The binder covered a largely hydrophobic face of a helix near the N-terminus of its target, a DUF3168 domain-containing protein from Paracoccaceae, together with parts of the neighbouring loops. Aromatic side chains marked one end of this face, alanines and valines ran along its middle, and an arginine lay at the far end. All structures and binding effects described here were inferred by computation, not observed in experiments.

Target sequence: MSFARRWALQVAVVARLRAALTGMGPGGTDLDVHTAPPAERPAVHLRVDGWAVLPRRRAGPGATADSVQSFMVHVFASAVPGTTPAAEATRIQGLALAALEDWQPIPGATGVDHVSSSDAPDQNPATHHAVSRFRIHAGG

Starting binder, 66 residues: MSEPAKIMAEQFPSPKARERFTKLYKKFLEENPGDAGLSDMERFIKFLEKNEEKLESDPDFMKYLQ

This is the structural model for those sequences.
Amino acid sequence: MSFARRWALQVAVVARLRAALTGMGPGGTDLDVHTAPPAERPAVHLRVDGWAVLPRRRAGPGATADSVQSFMVHVFASAVPGTTPAAEATRIQGLALAALEDWQPIPGATGVDHVSSSDAPDQNPATHHAVSRFRIHAGG
Amino acid sequence: MSEPAKIMAEQFPSPKARERFTKLYKKFLEENPGDAGLSDMERFIKFLEKNEEKLESDPDFMKYLQ
């Protein structure tokens, strides 16, 4: 995976999530989508990280190598009026899945595959932390 | 700046790194006016490809990519 394509994938995912989640936050606000832990955590926000490149295998001459990228989308929800942290995190996770699944992020990539979803522990016990892992085949 | 370029600039917490990235992107736009028919993402990918060596060789940018 080239530097340009790696960076383009991250930028595309963040842009897609921000567009799809416009107005979907508490009180109809936009949801923050970060790529690193924010200094001050909004009650409800997302983070895209965990980029990993799977080793390619090639047997034939002249074949274009497949590049497989995986990444994670984290949803964090804490005290939100009218709902529970778990319900809010799950709702937003569903919106993120709908936005990303089968979407082509950049030219030459396949559609994004959803791999798994799970809860993760958070250092703040009032926060529900949902994680979804995705996979992209970016290559010839 | 286009949306993809803004998103990338946000990755650099250093004001100096953001300023240098912004200047590099503006220079690319000035040098490639014929790309205006491309989508914002397609232009951004071309920018990254054309400037890959500069971006990779600059420790201020590479610090935040890794």
């Amino acid at each position: 995976m080239s530097f340009a394509r790696r960076w383009a994938l991250q930028v595309a995912v963040v842009a897609r999530l921000r567009a799809a989640l416009t107005g979907m936050g508490p009180g109809g606000t936009d949801l923050d989508v970060h790529t690193a832990p924010p200094a001050e955590r909004p009650a409800v926000h997302l983070r895209v990280d965990g980029w990993a490149v799977l080793p390619r295998r090639r047997a034939g001459p002249g074949a274009t190598a497949d590049s497989v990228q995986s990444f994670m989308v984290h949803v964090f929800a804490s005290a939100v009026p009218g709902t529970t942290p778990a319900a809010e995190a799950t709702r937003i996770q569903g919106l993120a899945l709908a936005a990303l699944e089968d979407w082509q992020p950049i030219p030459g990539a396949t559609g994004v595959d959803h791999v798994s979803s799970s809860d993760a522990p958070d250092q703040n016990p009032a926060t529900h932390h949902a994680v979804s892992r995705f996979r992209i085949h970016a290559g010839g | 700046m286009s949306e993809p370029a803004k998103i990338m600039a946000e990755q650099f917490p250093s004001p100096k790194a953001r300023e240098r990235f912004t200047k590099l992107y503006k220079k690319f736009l000035e040098e490639n006016p014929g790309d205006a028919g491309l989508s914002d993402m397609e232009r951004f990918i071309k920018f990254l490809e054309k400037n890959e060596e500069k971006l990779e060789s600059d420790p201020d940018f590479m610090k935040y990519l890794q």

From the minibinder's first helix, Ile7 rested on target Val11, Val14 and Ala15, Met8 and Gln11 met target Trp7, and Glu10 formed a salt bridge with target Arg18. Its third helix lay across the target from Ala12 to Phe3. Each mutant was made from the best design so far, the baseline.

## p.Leu48Lys

In the third helix, p.Leu48Lys was predicted to diminish binding. Leucine had packed against target Ala4, Trp7 and Ala8, whereas lysine kept only Trp7, and binder Ile45 also lost target Ala8. A charge was probably unwelcome on this nonpolar patch, and a new salt bridge from binder Glu3 to target Arg18 did not compensate.

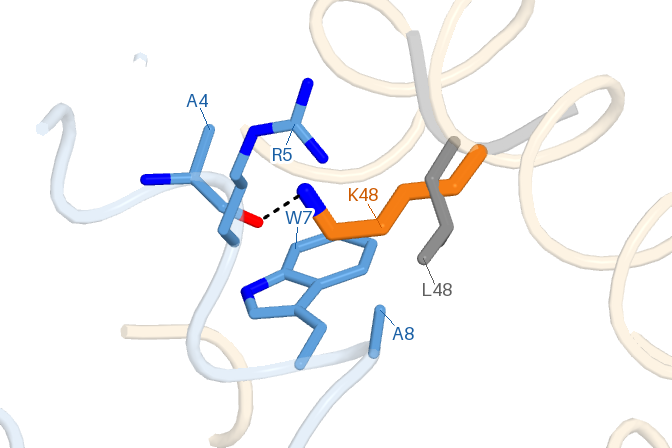
The p.Leu48Lys site, with the old side chain in gray, the new one in orange, and target Ala4, Arg5, Trp7 and Ala8 in blue. Dashes in these pictures mark polar contacts in a single prediction; the text follows the consensus of the predictions, so the two can differ.

## p.Gln11Asp

With p.Gln11Asp in the first helix, the modelled interaction was essentially unchanged, and the baseline stayed. Glutamine had touched target Trp7 and hydrogen-bonded to target Thr35. Aspartate kept that bond and added one to target Gln10 but left the tryptophan, apparently an even trade of packing for polar contact.

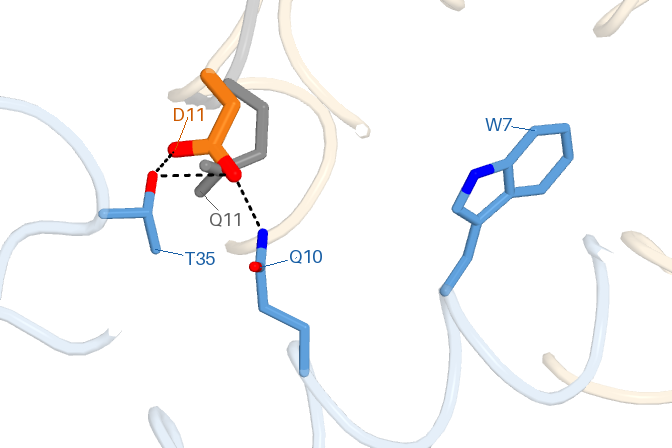
The p.Gln11Asp mutation beside target Trp7, Gln10 and Thr35.

## p.Phe44Tyr

The third-helix mutant p.Phe44Tyr was expected to be a weaker binder. Either ring sat against target Val11, and the binder even gained packing elsewhere, so the contacts did not explain the loss. The added hydroxyl may have been costly to shield from water.

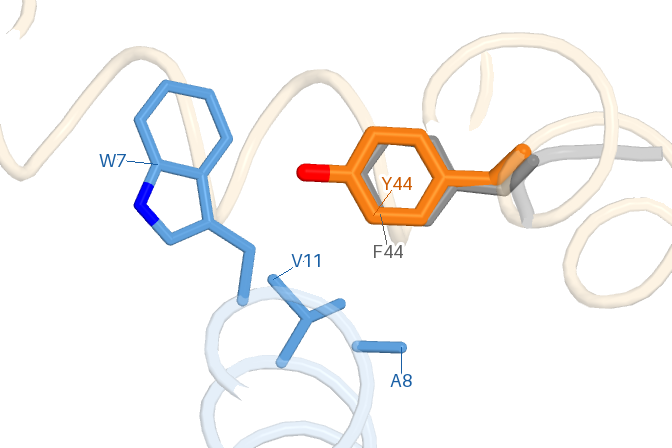
The p.Phe44Tyr mutation with target Trp7, Ala8 and Val11.

## p.Glu52Ile

Further along that helix, p.Glu52Ile made little difference to predicted binding and was not kept. Glutamate had leaned on target Phe3; isoleucine met target Ala4 instead, while binder Leu55 and Leu65 lost touch with the phenylalanine. The extra hydrophobicity seemed only to redistribute the packing.

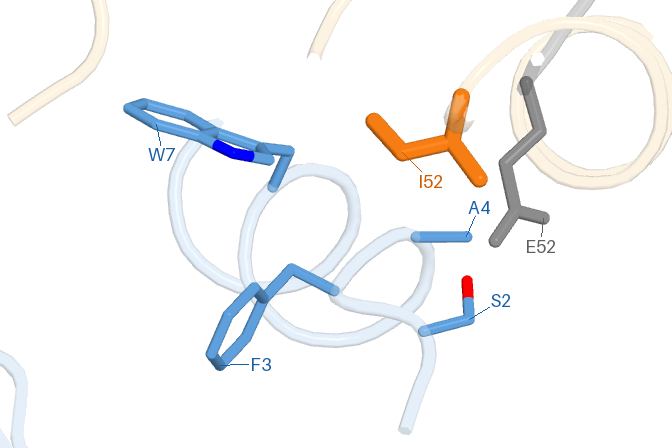
The p.Glu52Ile mutation near target Ser2, Phe3, Ala4 and Trp7.

## p.Leu48Ile

Predicted binding held roughly steady with p.Leu48Ile, and leucine stayed in the baseline. Isoleucine retained target Ala4 but gave up Trp7 and Ala8, while binder Leu55 picked up the tryptophan. Set beside the lysine mutant, this suggested that aliphatic character mattered more here than the exact contacts.

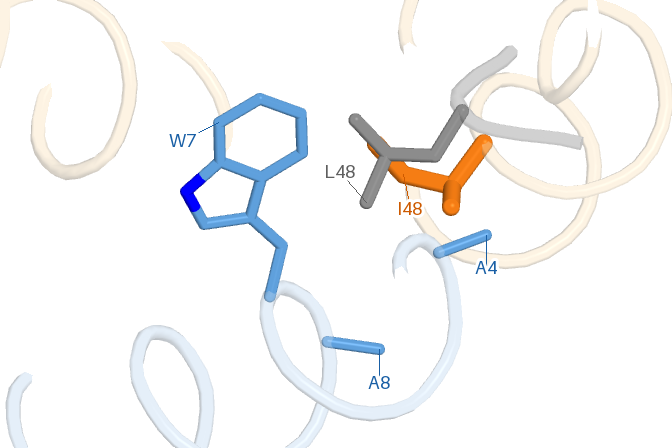
The p.Leu48Ile mutation with target Ala4, Trp7 and Ala8.

## p.Met41Ile

The modelled interaction got stronger with p.Met41Ile, in the third helix, and this mutant became the baseline. Methionine had lain on target Val11 and Ala12. Isoleucine instead bridged Ala8 on the target helix and Ile106 in the adjoining loop, while binder Pro4 gained target Val11. A compact, branched side chain plausibly suited the junction of helix and loop better than a long, flexible one.

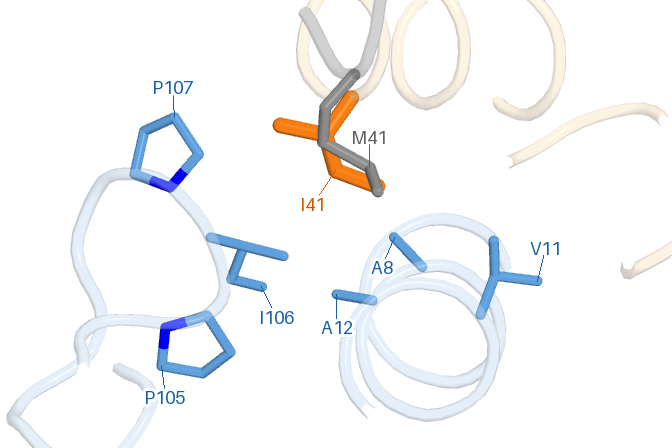
The p.Met41Ile mutation among target Ala8, Val11, Ala12 and Ile106.

## p.Ile7Val/p.Gln11Glu

Together, the first-helix mutations p.Ile7Val/p.Gln11Glu were predicted to diminish binding sharply. Valine still reached target Val11, Val14 and Ala15, and glutamate still hydrogen-bonded to target Thr35, although binder Pro4 slipped off target Val11. Looser packing by the smaller valine or the new charge could have been responsible, but their effects could not be separated.

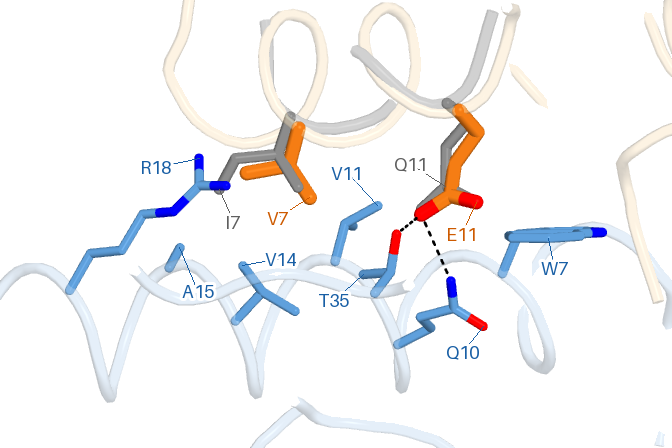
The p.Ile7Val/p.Gln11Glu pair with target residues including Val11, Val14, Ala15 and Thr35.

## p.Pro4Phe/p.Gln66Arg

The double mutant p.Pro4Phe/p.Gln66Arg was expected to be a stronger binder, and both mutations were carried forward. Early in the first helix, proline had reached only target Val11, whereas phenylalanine spread over Val11, Ala12 and Ala15. At the binder's C-terminus, glutamine had merely grazed target Trp7, and arginine only brushed target Arg6 and Trp7. A broad ring covering small alanines seemed the likelier source of the gain, though this mutant did not isolate it.

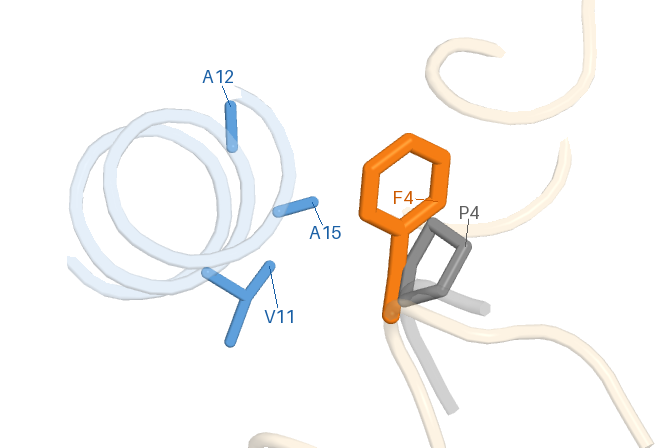
The p.Pro4Phe mutation with target Val11, Ala12 and Ala15.

## p.Phe44Met

With p.Phe44Met, the modelled interaction got much weaker. Methionine kept target Val11 and added Ala8, but binder Phe4 lost target Ala12 and binder Leu55 lost target Phe3. Since tyrosine had also fared poorly, this position appeared to need both the rigid bulk of a ring and a wholly nonpolar edge.

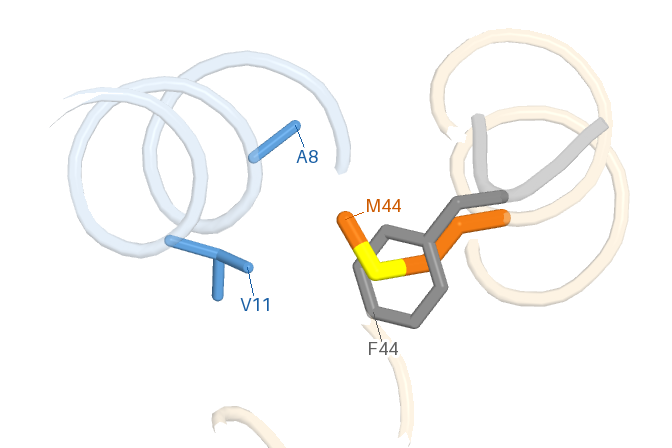
The p.Phe44Met mutation beside target Ala8 and Val11.

## p.Met8Tyr/p.Ile41Phe

Placing rings on the first and third helices through p.Met8Tyr/p.Ile41Phe left predicted binding about level, so neither was retained. Tyrosine kept target Trp7 and added Val11; phenylalanine kept target Ala8 and Ile106 and added Ala12. However, binder Glu42 and Ile45 lost target Pro107 and Ile106, respectively. Gains along the target helix may have been offset at the loop.

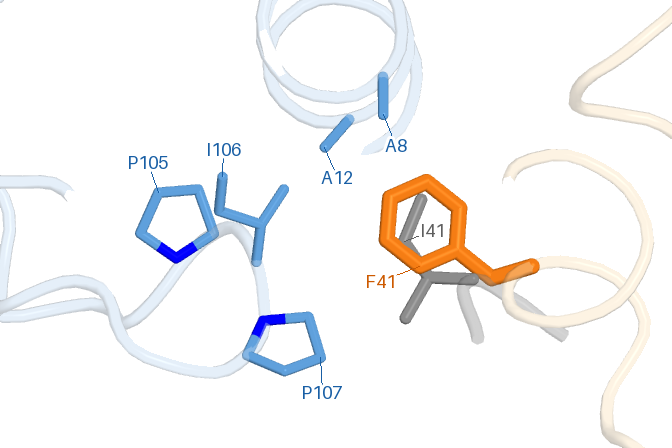
The p.Ile41Phe mutation among target Ala8, Ala12, Pro105, Ile106 and Pro107.

## p.Leu48Phe

A far weaker binder was expected from p.Leu48Phe. In this baseline, leucine packed against target Ala4, and phenylalanine kept that contact while also reaching target Phe3. The contacts alone did not account for the drop, but given that isoleucine had been tolerated, the ring may have been too bulky for the space.

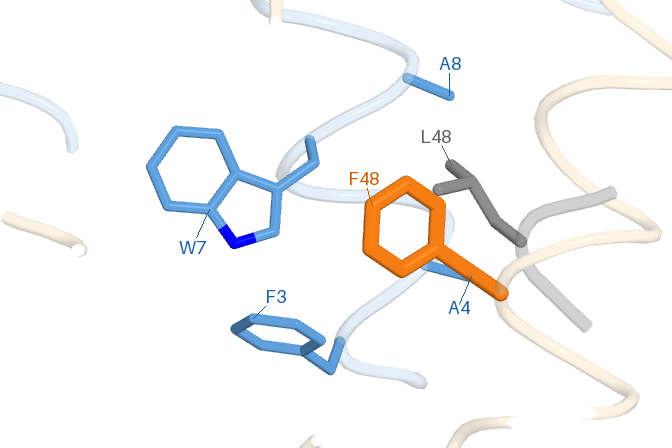
The p.Leu48Phe mutation with target Phe3, Ala4, Trp7 and Ala8.

## p.Phe4Ile

Back in the first helix, p.Phe4Ile was predicted to diminish binding greatly. Isoleucine held on to target Val11 but no longer covered Ala12 or Ala15, much like the original proline. This single mutation supported the importance of the ring: hydrophobicity without the same reach was apparently not enough.

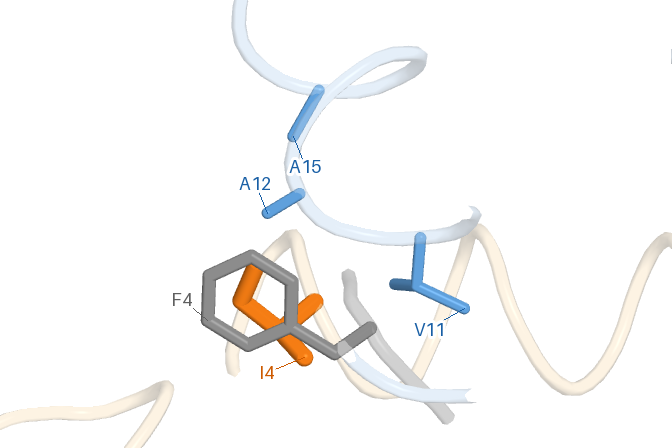
The p.Phe4Ile mutation beside target Val11, Ala12 and Ala15.

## p.Glu3Ala

Near the start of that helix, p.Glu3Ala scarcely altered the modelled interaction, and the baseline kept glutamate. That side chain had only skimmed target Ala15 and Arg18, and alanine made no lasting contact, so there was probably little to lose.

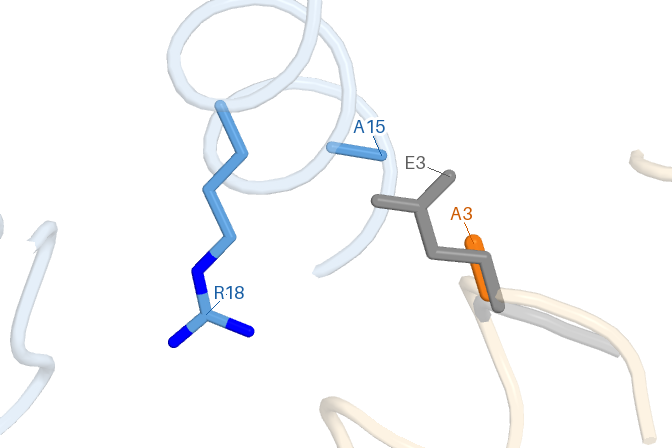
The p.Glu3Ala mutation near target Ala15 and Arg18.

## p.Ile7Leu

Swapping isomers with p.Ile7Leu made the modelled interaction far weaker. Leucine preserved the contacts with target Val11, Val14 and Ala15 and extended to Arg18, while binder Phe4 lost target Ala12. These shifts were modest for so large an effect. Perhaps isoleucine's branching close to the backbone gave a snug fit that also let the neighbouring ring settle.

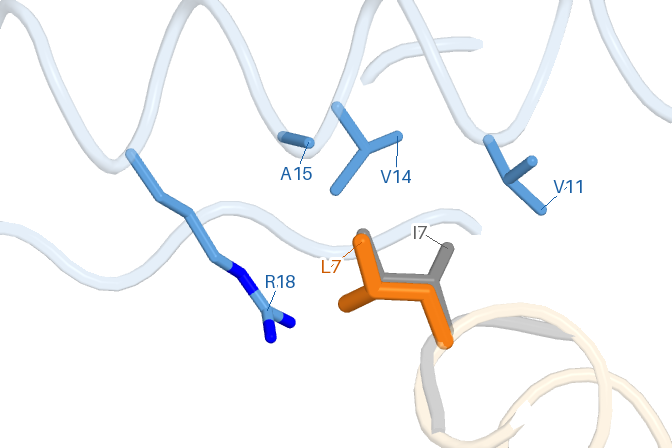
The p.Ile7Leu mutation with target Val11, Val14, Ala15 and Arg18.

## p.Met8Phe

At the next position, p.Met8Phe was predicted to boost binding, and it entered the baseline. Methionine had contacted target Trp7; phenylalanine spanned Trp7 and Val11, and binder Leu48 gained target Phe3. A flat, nonpolar ring probably complemented the tryptophan and the valine one turn away. Tyrosine had reached the same residues without a net gain, possibly because of its hydroxyl or the accompanying p.Ile41Phe.

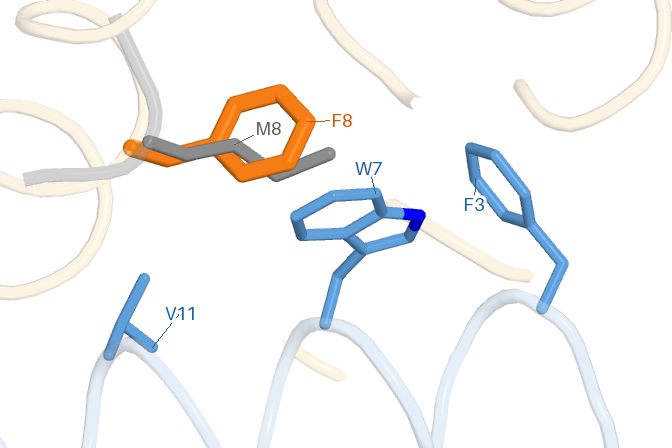
The p.Met8Phe mutation among target Phe3, Trp7 and Val11.

## p.Glu3Asn

The mutant p.Glu3Asn was expected to be a weaker binder. Like glutamate, asparagine made only glancing contact with target Ala15, although binder Leu48 lost target Phe3 at the other end of the interface. Local contacts offered no explanation. Because alanine had been tolerated, asparagine's poorer helix propensity seemed a likelier cause than the missing charge.

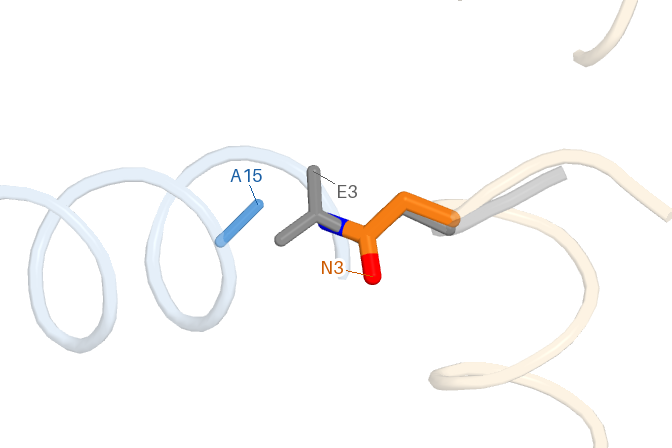
The p.Glu3Asn mutation near target Ala15.

## p.Glu3Met/p.Leu65Tyr

The combination p.Glu3Met/p.Leu65Tyr was predicted to diminish binding substantially. Methionine settled onto target Ala15, which glutamate had hardly reached. In the binder's C-terminal loop, leucine had touched target Phe3 and Trp7, but tyrosine kept only Trp7, and binder Gln11 lost its contact with that tryptophan. Disturbed packing around the target's aromatic residues was a plausible cause, though neither mutation was tested alone.

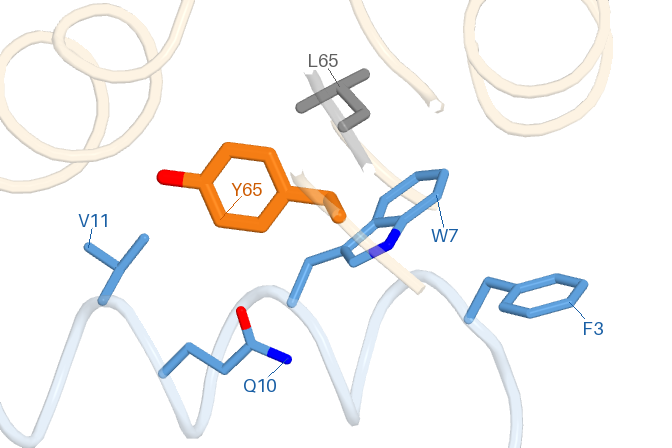
The p.Leu65Tyr mutation with target Phe3, Trp7, Gln10 and Val11.

## p.Phe8Ile

After p.Phe8Ile, the modelled interaction got much weaker. Isoleucine still touched target Trp7 and Val11, yet binder Phe4, Gln11 and Leu48 lost target Ala12, Trp7 and Phe3, respectively. The ring therefore seemed to help seat the wider interface in a way that neither isoleucine nor methionine matched.

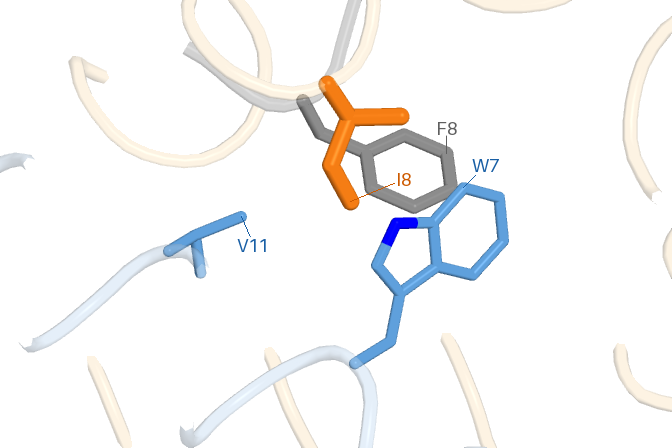
The p.Phe8Ile mutation beside target Trp7 and Val11.

## The resulting design and the target's preferences

The best design carried p.Pro4Phe/p.Met8Phe/p.Met41Ile/p.Gln66Arg. It was expected to be a far stronger binder than the starting sequence, and its interface was modelled with confidence.

Final binder: MSEFAKIFAEQFPSPKARERFTKLYKKFLEENPGDAGLSDIERFIKFLEKNEEKLESDPDFMKYLR

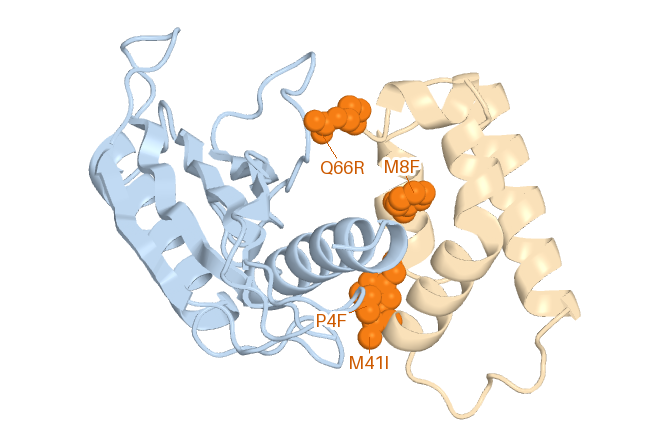
The final complex, with the target in pale blue, the binder in pale orange, and side chains that differ from the start as orange spheres.

Against this target, the predictions favored closely fitted hydrophobic side chains on the binder's first and third helices. On the first, that meant Phe4 across target Val11, Ala12 and Ala15, Ile7 against target Val11, Val14 and Ala15, and Phe8 spanning target Trp7 and Val11. On the third, it meant a compact Ile41 at target Ile106, Phe44 on target Val11, and leucine or isoleucine at position 48. Binder Leu65 against the target's aromatic end was also retained, as were Ile45, Leu55 and the salt-bridging Glu10, although those three binder residues were never varied.

The predictions disfavored lysine or a bulky ring at binder position 48, tyrosine or methionine at 44, isoleucine in place of the rings at 4 and 8, leucine at 7, and asparagine at the peripheral position 3. Touching more of the target was not enough by itself: modelled binding improved when a nonpolar side chain appeared to match its own patch while leaving its neighbours well seated.